# Side-chain chemistry at a nanobody interface with a DUF1573 protein

The site on this DUF1573 domain-containing protein from Bacteroidota posed a mixed chemical problem. It consisted mostly of loops, in which prolines and aliphatic side chains lay among charged residues and exposed backbone. A binder had to cover nonpolar surface while accommodating the polar groups beside it.

Target sequence: MKKLLFAVSFAFVGLAAANAQEISFEKETIDYGEVAKGSNGERVFTFTNTGDKPLIIRKVQTSCGCTAAEYPKPTDVIAPGQKGQIKVRYNTSITNSFNKSITVLSNAVENGRKILRIKGVVKD

Starting nanobody (VHH): QLQLVESGGGLVQAGGSMRLSCAASGTISNYLTGWHRQAPGKQRELVAKILFDSTDYDDSVKGRFTISRDNTKNTVYLQMNSLKVEDTAVYYCAALSLSGGLRAYWGQGTQVTVSS

Predicted complex (target, then binder):
């Protein structure tokens, strides 16, 4: 555990998340498996603010136009201990094998840039 | 210790427009700022909020109200168009520090009265 400013050492148990925002995902990769062409391409990543300060999601970037994301706007602050969702939608209208990244930018101290993945196969 | 002072309220006819201002005593660029309102006999409700370039509005005011802010003047604005009698309320400016553990600061409020 690291206190941001202290130069003097002392017992610091319980200081790990103090005065910080942290983001923790239940899953960082969602495998669609095999899905039918035209099927529901929507999947949800659930995260928790595991810190003790307000968390915001600044931006979610997808690696291609075939993937869209819906996520809490900066005005939708996630309080300590609360959960939020990043909903992604892969375009299943094209038969293809895919493995795409989603970059989550937030004010989290240690994981302010988090990479999520979706993968699968769209079959006819 | 951020202080917020609202101004610009008053009496306006239904269908009219009014602009509220909220002057902050310090830098608000890293605060979630917004407007709440409390009508007689009702609980205070969110009207609009802004952080960076992101805004959000209560459904009852979407398309009629616009929140904005000027960080160089530390001022938050609420432009209210197409006013309705149900918009009558005391309007409060609020600011939430993103670094201060959910501490919120409130103004004293400004009365908006919409007559039919």
């Amino acid at each position: 555990m690291k206190k941001l400013l202290f130069a003097v050492s002392f017992a610091f148990v319980g200081l790990a998340a103090a005065n910080a925002q942290e983001i923790s995902f239940e899953k960082e990769t969602i495998d669609y498996g095999e899905v039918a062409k035209g099927s529901n391409g929507e999947r949800v990543f659930t995260f928790t603010n595991t810190g003790d300060k307000p968390l915001i999601i600044r931006k979610v970037q997808t690696s291609c136009g075939c993937t869209a994301a819906e996520y809490p706007k900066p005005t939708d602050v996630i309080a300590p201990g609360q959960k939020g969702q990043i909903k992604v939608r892969y375009n299943t209208s094209i038969t293809n094998s895919f493995n795409k990244s989603i970059t989550v930018l937030s004010n989290a101290v240690e994981n302010g840039r988090k990479i999520l993945r979706i993968k699968g196969v769209v079959k006819d | 210790q951020l202080q917020l002072v609202e101004s610009g309220g008053g009496l306006v006819q239904a269908g009219g427009s009014m602009r509220l201002s909220c002057a902050a005593s310090g830098t608000i660029s890293n605060y979630l700022t917004g407007w709440h309102r409390q009508a007689p006999g009702k609980q205070r409700e969110l009207v609009a909020k802004i952080l960076f370039d992101s805004t959000d509005y209560d459904d009852s005011v979407k398309g009629r109200f616009t929140i904005s802010r000027d960080n160089t003047k530390n001022t938050v604005y609420l432009q209210m168009n197409s006013l309705k009698v149900e918009d009558t309320a005391v309007y409060y400016c609020a600011a939430l520090s993103l670094s201060g553990g959910l501490r919120a600061y409130w103004g004293q409020g400004t009365q908006v009265t919409v007559s039919s």

All structures and outcomes were computed, with each verdict drawn from a predicted interface rather than from an experiment. Residues are numbered sequentially along each chain, not by an antibody scheme. Every edit was made to the binder, and each trial was built on and compared with the best design so far, called the current lead.

## CDR2 and the loop around target Thr75

Trial 1 combined Ser54→Tyr in CDR2 with Ser97→Arg in CDR3. Ser54 had rested against target Pro74, and Ser97 had grazed target Pro54. The variant's predicted grip on the target loosened. It could not be placed reliably, so no contacts explained the loss, and neither edit could be singled out.

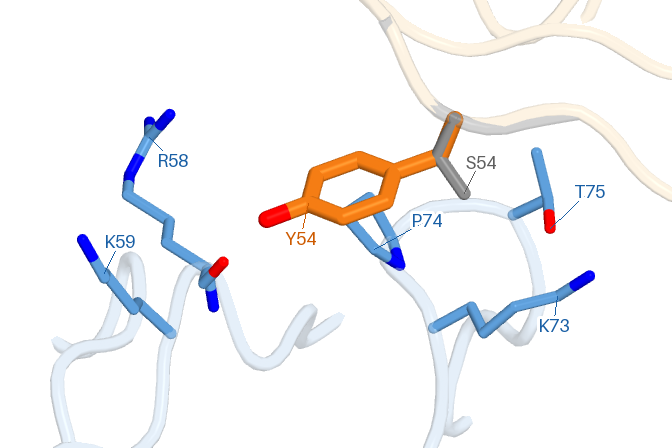
Ser54→Tyr laid onto the earlier pose near target Lys73, Pro74 and Thr75, with the old side chain gray, the new one orange and target residues blue. Only one of the repeated predictions is pictured each time, with dashes for its possible hydrogen bonds; some don't hold up in repeat predictions, and the text doesn't count them.

Trial 2 made Lys49→Phe and Thr55→Asp in CDR2. Lys49 had lain against target Thr75, hydrogen-bonded to its backbone and formed a salt bridge with target Asp76, while the Thr55 backbone had bonded to target Lys73. Modelled binding dropped sharply, and no dependable pose emerged. Phenylalanine cannot make lysine's polar contacts, although the aspartate may also have contributed.

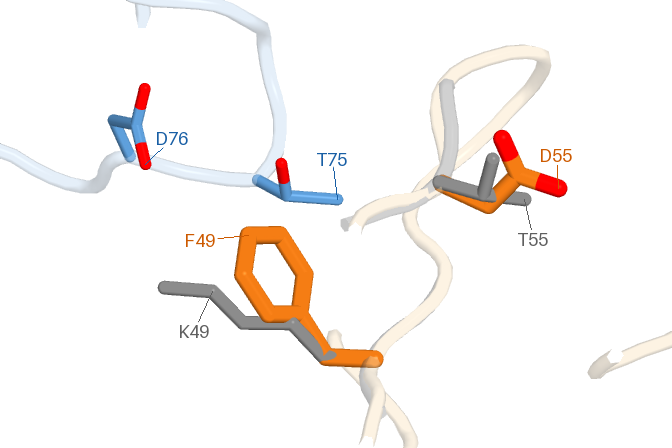
Lys49→Phe and Thr55→Asp laid onto the earlier pose, with target Thr75 and Asp76.

Trial 3 made only Lys49→Met, at the same contact with target Thr75 and Asp76. Taken alone, this edit was predicted to leave the binder far less tightly bound than the current lead. The pose was again uncertain. Methionine keeps a long, flexible chain but lacks the ammonium group, which suggested that lysine's charge or hydrogen bonding mattered here.

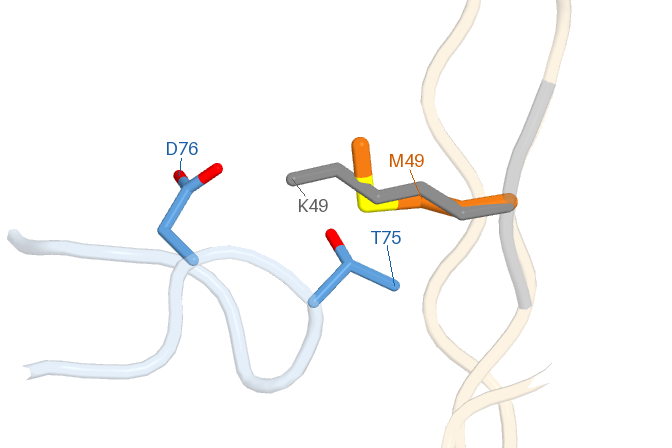
Lys49→Met superposed on the earlier pose, beside target Thr75 and Asp76.

## CDR3 and the surface around target Pro54

Trial 4 introduced Gly100→Asp and Gly101→Ser in CDR3. Both glycines had brushed target Lys53, and Gly101 had also reached target Pro54. With these edits, predicted affinity rose, and the variant became the current lead. Both new residues lightly touched target Lys53 and Pro54, and Ser101 also approached target Asp52. A less flexible loop or attraction between Asp100 and the target lysine might have helped, but such faint contacts established neither.

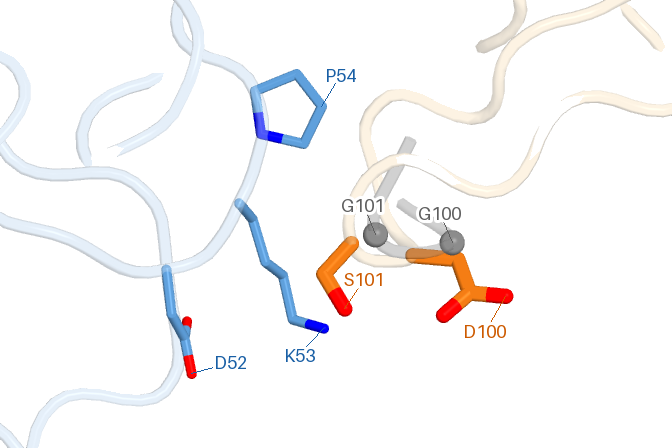
Gly100→Asp and Gly101→Ser, with target Asp52, Lys53 and Pro54.

Trial 5 made Leu102→Met in CDR3, where the leucine had sat against target Pro80. Computed binding was up relative to the current lead, and the edit was carried forward. Met102 contacted target Pro54, Ala79 and Pro80. Its longer, unbranched chain probably spread across this nonpolar patch more readily than leucine could.

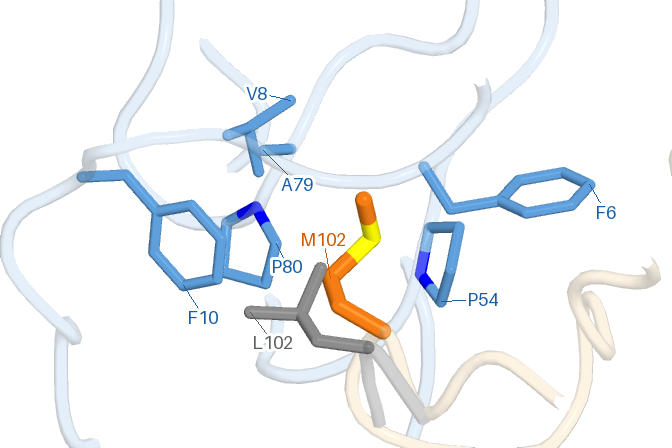
Leu102→Met, with the old binder laid onto the new pose, near target Pro54, Ala79 and Pro80.

## The contacts at target Ile56 and the interface margins

Trial 6 paired Leu51→Phe in CDR2 with Leu98→Ile in CDR3. Leu51 had contacted target Pro74, while Leu98 had leaned on target Ile56 and made a backbone hydrogen bond to target Gln21. With both edits, the complex was expected to be much less stable. No trustworthy pose was obtained, so a poor fit of the larger ring or the shifted branch remained conjecture.

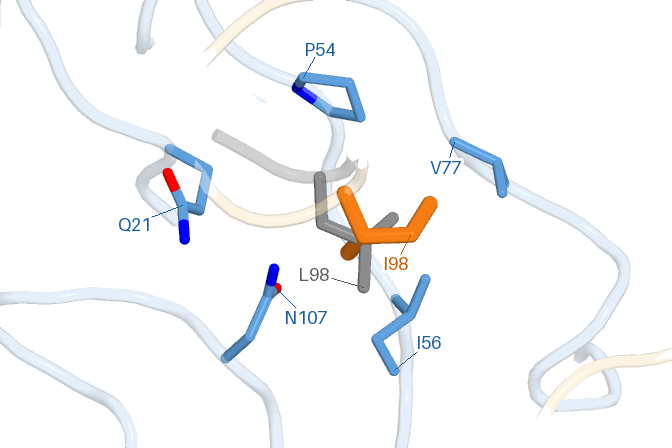
Leu98→Ile among target Gln21, Pro54, Ile56, Val77 and Asn107.

Trial 7 made Asn30→Asp in CDR1 and Ala104→Pro in CDR3, where neither original residue had touched the target consistently. The modelled grip tightened, and both edits joined the current lead. The new residues also lacked steady contacts. Elsewhere, binder Met102 gained target Val77, and binder Ser101 lost a hydrogen bond to the backbone of target Asp52. Proline may have constrained CDR3 favorably, but its effect was not separated from that of the aspartate.

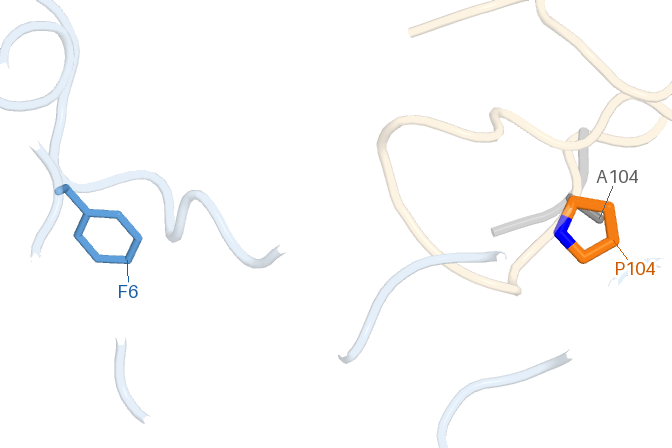
Ala104→Pro, shown with target Phe6.

Trial 8 combined Leu32→Ile in CDR1 with Leu51→Ala. Leu32 had met target Thr75, and Leu51 had spanned target Ile56 and Pro74. Predicted binding dropped steeply. Ile32 added target Val77, and Ala51 touched target Pro74 and Thr75 but no longer reached target Ile56. That lost nonpolar contact may have outweighed the gains, which included a renewed salt bridge between binder Lys49 and target Asp76.

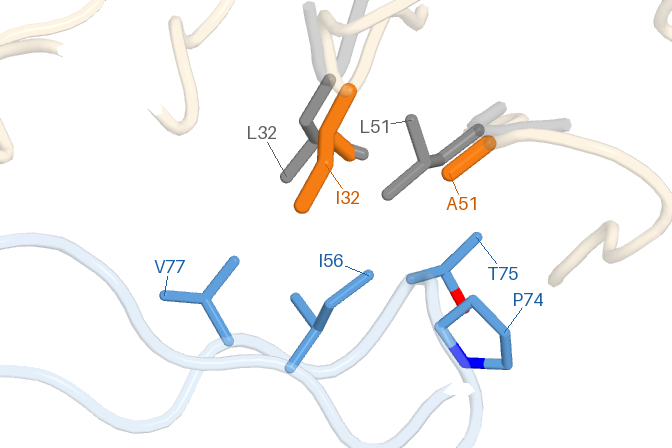
Leu32→Ile and Leu51→Ala, with target Ile56, Pro74, Thr75 and Val77.

Trial 9 made Phe52→Val and Asp56→Asn in CDR2. The ring had covered target Ile56 and Arg58, and the aspartate had sat near the like charge of target Asp76. The variant was predicted to bind less tightly than the current lead. Val52 made no lasting contact, and Asn56 only skimmed target Thr75 and Asp76. Any relief of charge repulsion apparently failed to offset the missing ring.

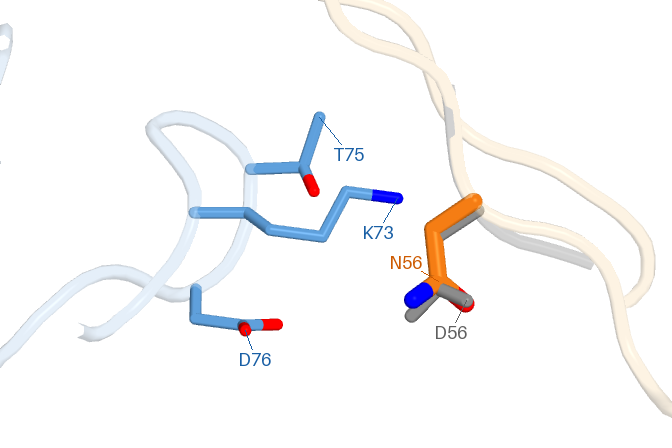
Asp56→Asn beside target Lys73, Thr75 and Asp76.

## The CDR2 face and the CDR3 flank

Trial 10 introduced Lys49→His and Ser97→Leu. Lys49 had held target Thr75 through packing and a hydrogen bond to its backbone, and Ser97 had lightly met target Pro54. Computed affinity fell markedly, and the binder's position was unresolved. A shorter, mostly neutral histidine plausibly failed to replace lysine, consistent with trial 3, though Leu97 could have shared responsibility.

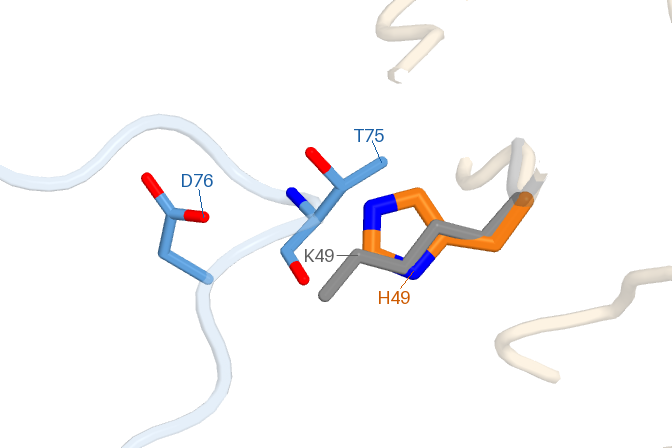
Lys49→His laid onto the earlier pose, with target Thr75 and Asp76.

Trial 11 made Ser54→Pro, at the contact with target Pro74, and Asp56→Arg, next to target Asp76. Modelled binding was far down against the current lead. Arg56 formed a salt bridge with target Asp76, the new proline met target Lys73, and binder Phe52 reached target Pro74. However, binder Leu51 left target Ile56, and binder Thr55 lost its backbone bond to target Lys73. The new charge pair seemingly could not compensate for a rearranged CDR2.

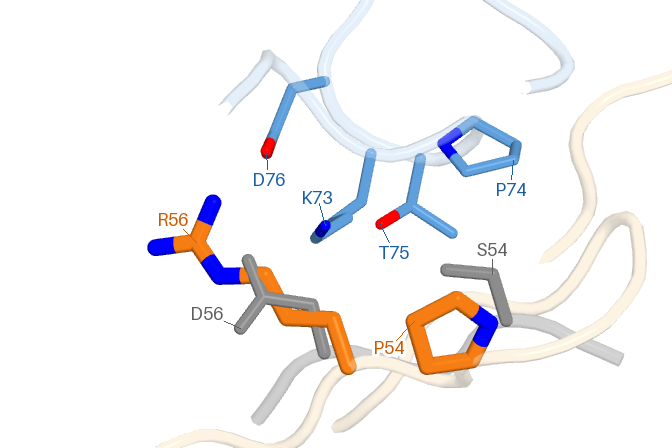
Ser54→Pro and Asp56→Arg along target Lys73 through Asp76.

Trial 12 paired Phe52→Glu with Met102→Val. Phe52 had lain against target Ile56 and Arg58, and Met102 against target Pro54, Val77, Ala79 and Pro80. The resulting complex was expected to be less stable. Glu52 formed a salt bridge with target Arg58, while Val102 retained only target Pro80. Binder Lys49 paired with target Asp76 and binder Leu98 gained target Pro54, but valine's short reach may have cost more.

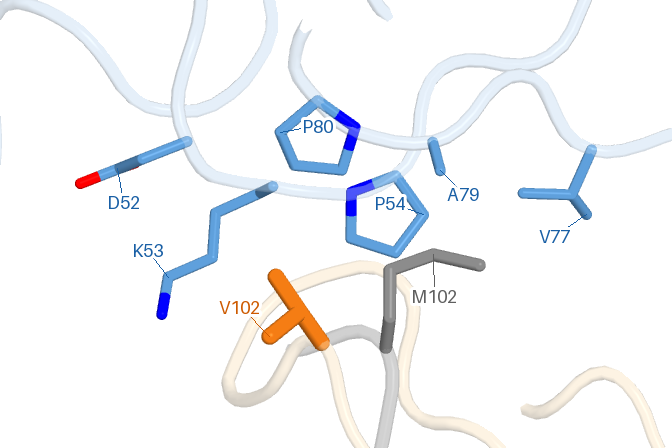
Met102→Val, with target Pro54, Val77, Ala79 and Pro80.

Trial 13 combined Ser54→Tyr with Asp100→Gln. The serine had contacted target Pro74, and the aspartate had grazed target Asp52, Lys53 and Pro54. The predicted grip neither tightened nor loosened appreciably, so the current lead stayed. Both new residues kept those contacts. Binder Thr55 lost its bond to target Lys73, while binder Lys49 gained the bridge to target Asp76. The result suggested that position 100 did not need a negative charge, and that Arg97 might have been the liability in trial 1.

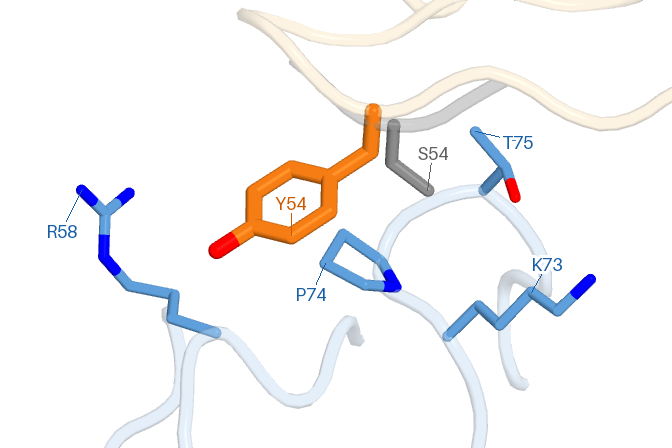
Ser54→Tyr near target Arg58, Lys73, Pro74 and Thr75.

Trial 14 made Ser54→Phe and Asp56→Ile, replacing the neighbors of target Pro74 and Asp76, respectively. Binding dropped heavily in the prediction. Phe54 lay against target Lys73 and Pro74, Ile56 of the binder met target Thr75, and binder Phe52 added target Pro74. The backbone bond from binder Thr55 disappeared, but that had been tolerated in trial 13, so the contacts did not fully explain the loss.

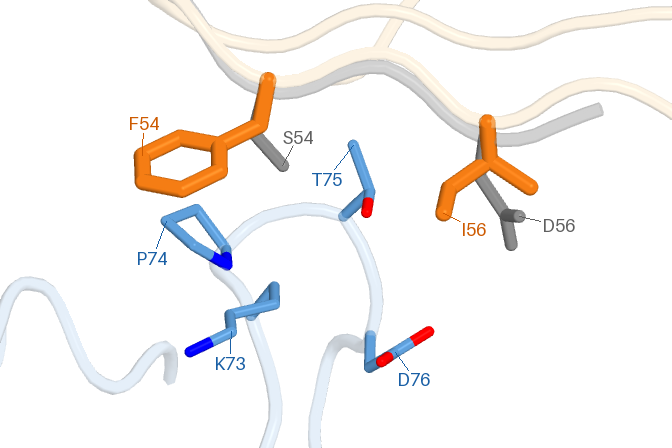
Ser54→Phe and Asp56→Ile, with target Lys73 through Asp76.

Trial 15 introduced Phe52→Gly, at the contact with target Ile56 and Arg58, and Met102→Leu, on the patch around target Pro80. This variant was modelled as binding far less tightly than the current lead. Gly52 had no steady partner, and Leu102 only brushed target Asp52, Lys53, Pro54 and Pro80. Thinner packing in two loops at once was the likely cause.

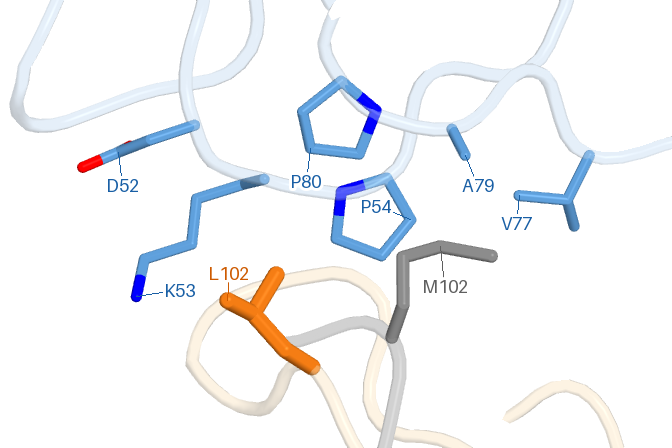
Met102→Leu near target Asp52, Lys53, Pro54 and Pro80.

Trial 16 made Ser99→Leu and Met102→Val in CDR3. The Ser99 backbone had hydrogen-bonded to target Lys53, and Met102 had covered target Pro54, Val77, Ala79 and Pro80. With these edits, predicted affinity fell greatly. Leu99 lost the bond and merely grazed target Lys53, while Val102 scarcely reached target Asp52 and Pro80. Together, the edits probably unseated this part of CDR3.

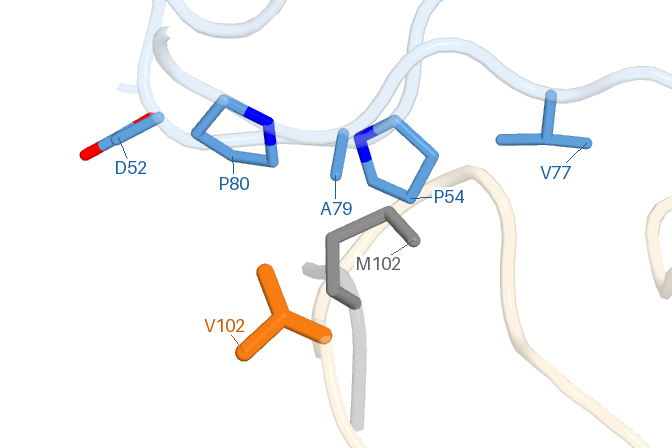
Met102→Val beside target Asp52, Pro54, Val77, Ala79 and Pro80.

Trial 17 made the single edit Phe52→Asp, where the ring had contacted target Ile56 and Arg58. Computed binding was about level with the current lead, which was retained. The new aspartate formed a salt bridge with target Arg58, and binder Lys49 formed one with target Asp76. Charge pairing apparently substituted for aromatic packing, an option unavailable to valine or glycine.

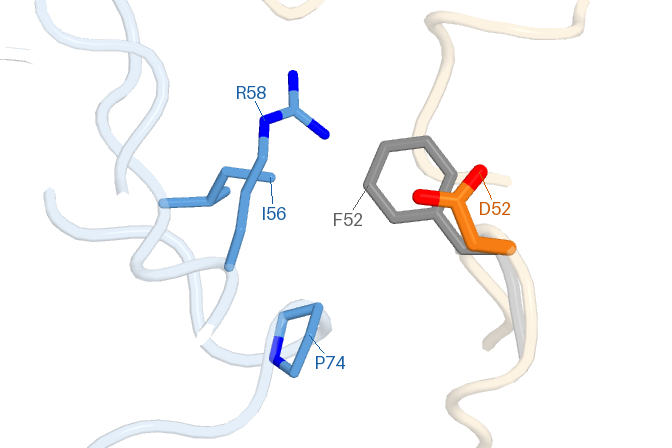
Phe52→Asp, with target Ile56, Arg58 and Pro74.

Trial 18 made Met102→Leu alone, on the patch formed by target Pro54, Val77, Ala79 and Pro80. The complex was predicted to be less stable. Leu102 contacted target Lys53, Pro54 and Pro80 but missed target Val77 and Ala79. Although binder Leu32 picked up target Val77 and binder Phe52 gained target Pro74, the result agreed with trial 5 in suggesting that methionine's reach mattered.

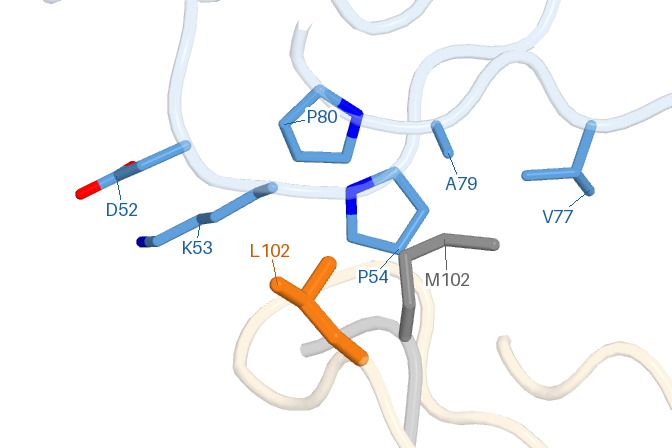
Met102→Leu among target Lys53, Pro54, Val77, Ala79 and Pro80.

Trial 19 combined Ser54→Arg with Ser99→Gly. Ser54 had rested on target Pro74, and the Ser99 backbone had bonded to target Lys53. The modelled grip loosened greatly. Arg54 still met target Pro74, and binder Lys49 bridged to target Asp76, but Gly99 only skimmed target Lys53. Binder Leu51 left target Pro74, and binder Thr55 lost its bond to target Lys73. Losing backbone bonds in both loops may have accounted for the decline.

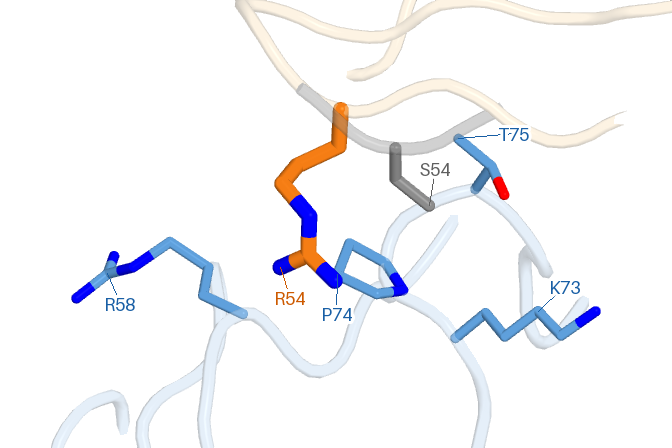
Ser54→Arg near target Arg58, Lys73, Pro74 and Thr75.

## The whole interface

The best design came from trial 7 and carried Asn30→Asp, Gly100→Asp, Gly101→Ser, Leu102→Met and Ala104→Pro. It was predicted to bind far better than the starting nanobody, with moderate confidence in the modelled interface.

Final sequence: QLQLVESGGGLVQAGGSMRLSCAASGTISDYLTGWHRQAPGKQRELVAKILFDSTDYDDSVKGRFTISRDNTKNTVYLQMNSLKVEDTAVYYCAALSLSDSMRPYWGQGTQVTVSS

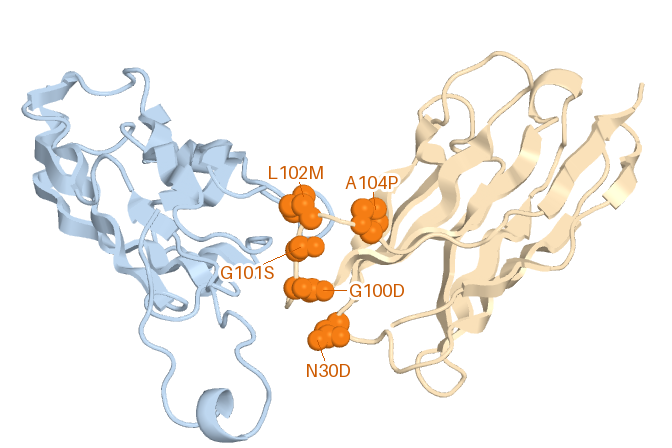
The final complex, with the target pale blue, the binder pale orange and side chains that differ from the start as orange spheres.

The predictions most clearly favored two binder residues: Lys49, whose amine could bond to the backbone of target Thr75, and Met102, whose long, flexible chain spanned target Pro54, Val77, Ala79 and Pro80. Position 52 suited either phenylalanine against target Ile56 and Arg58 or aspartate paired with that arginine. On the weaker evidence of paired edits, the predictions favored leucine at binder positions 51 and 98, both against target Ile56, and serine at 54 and 99, with the backbone bonds to target Lys73 and Lys53 intact.

They disfavored neutral replacements at 49, shorter branched chains at 102 and, less certainly, small nonpolar residues at 52 or bulky ones at 97. A new salt bridge or extra nonpolar contact brought no predicted gain when existing CDR2 contacts were lost along with it.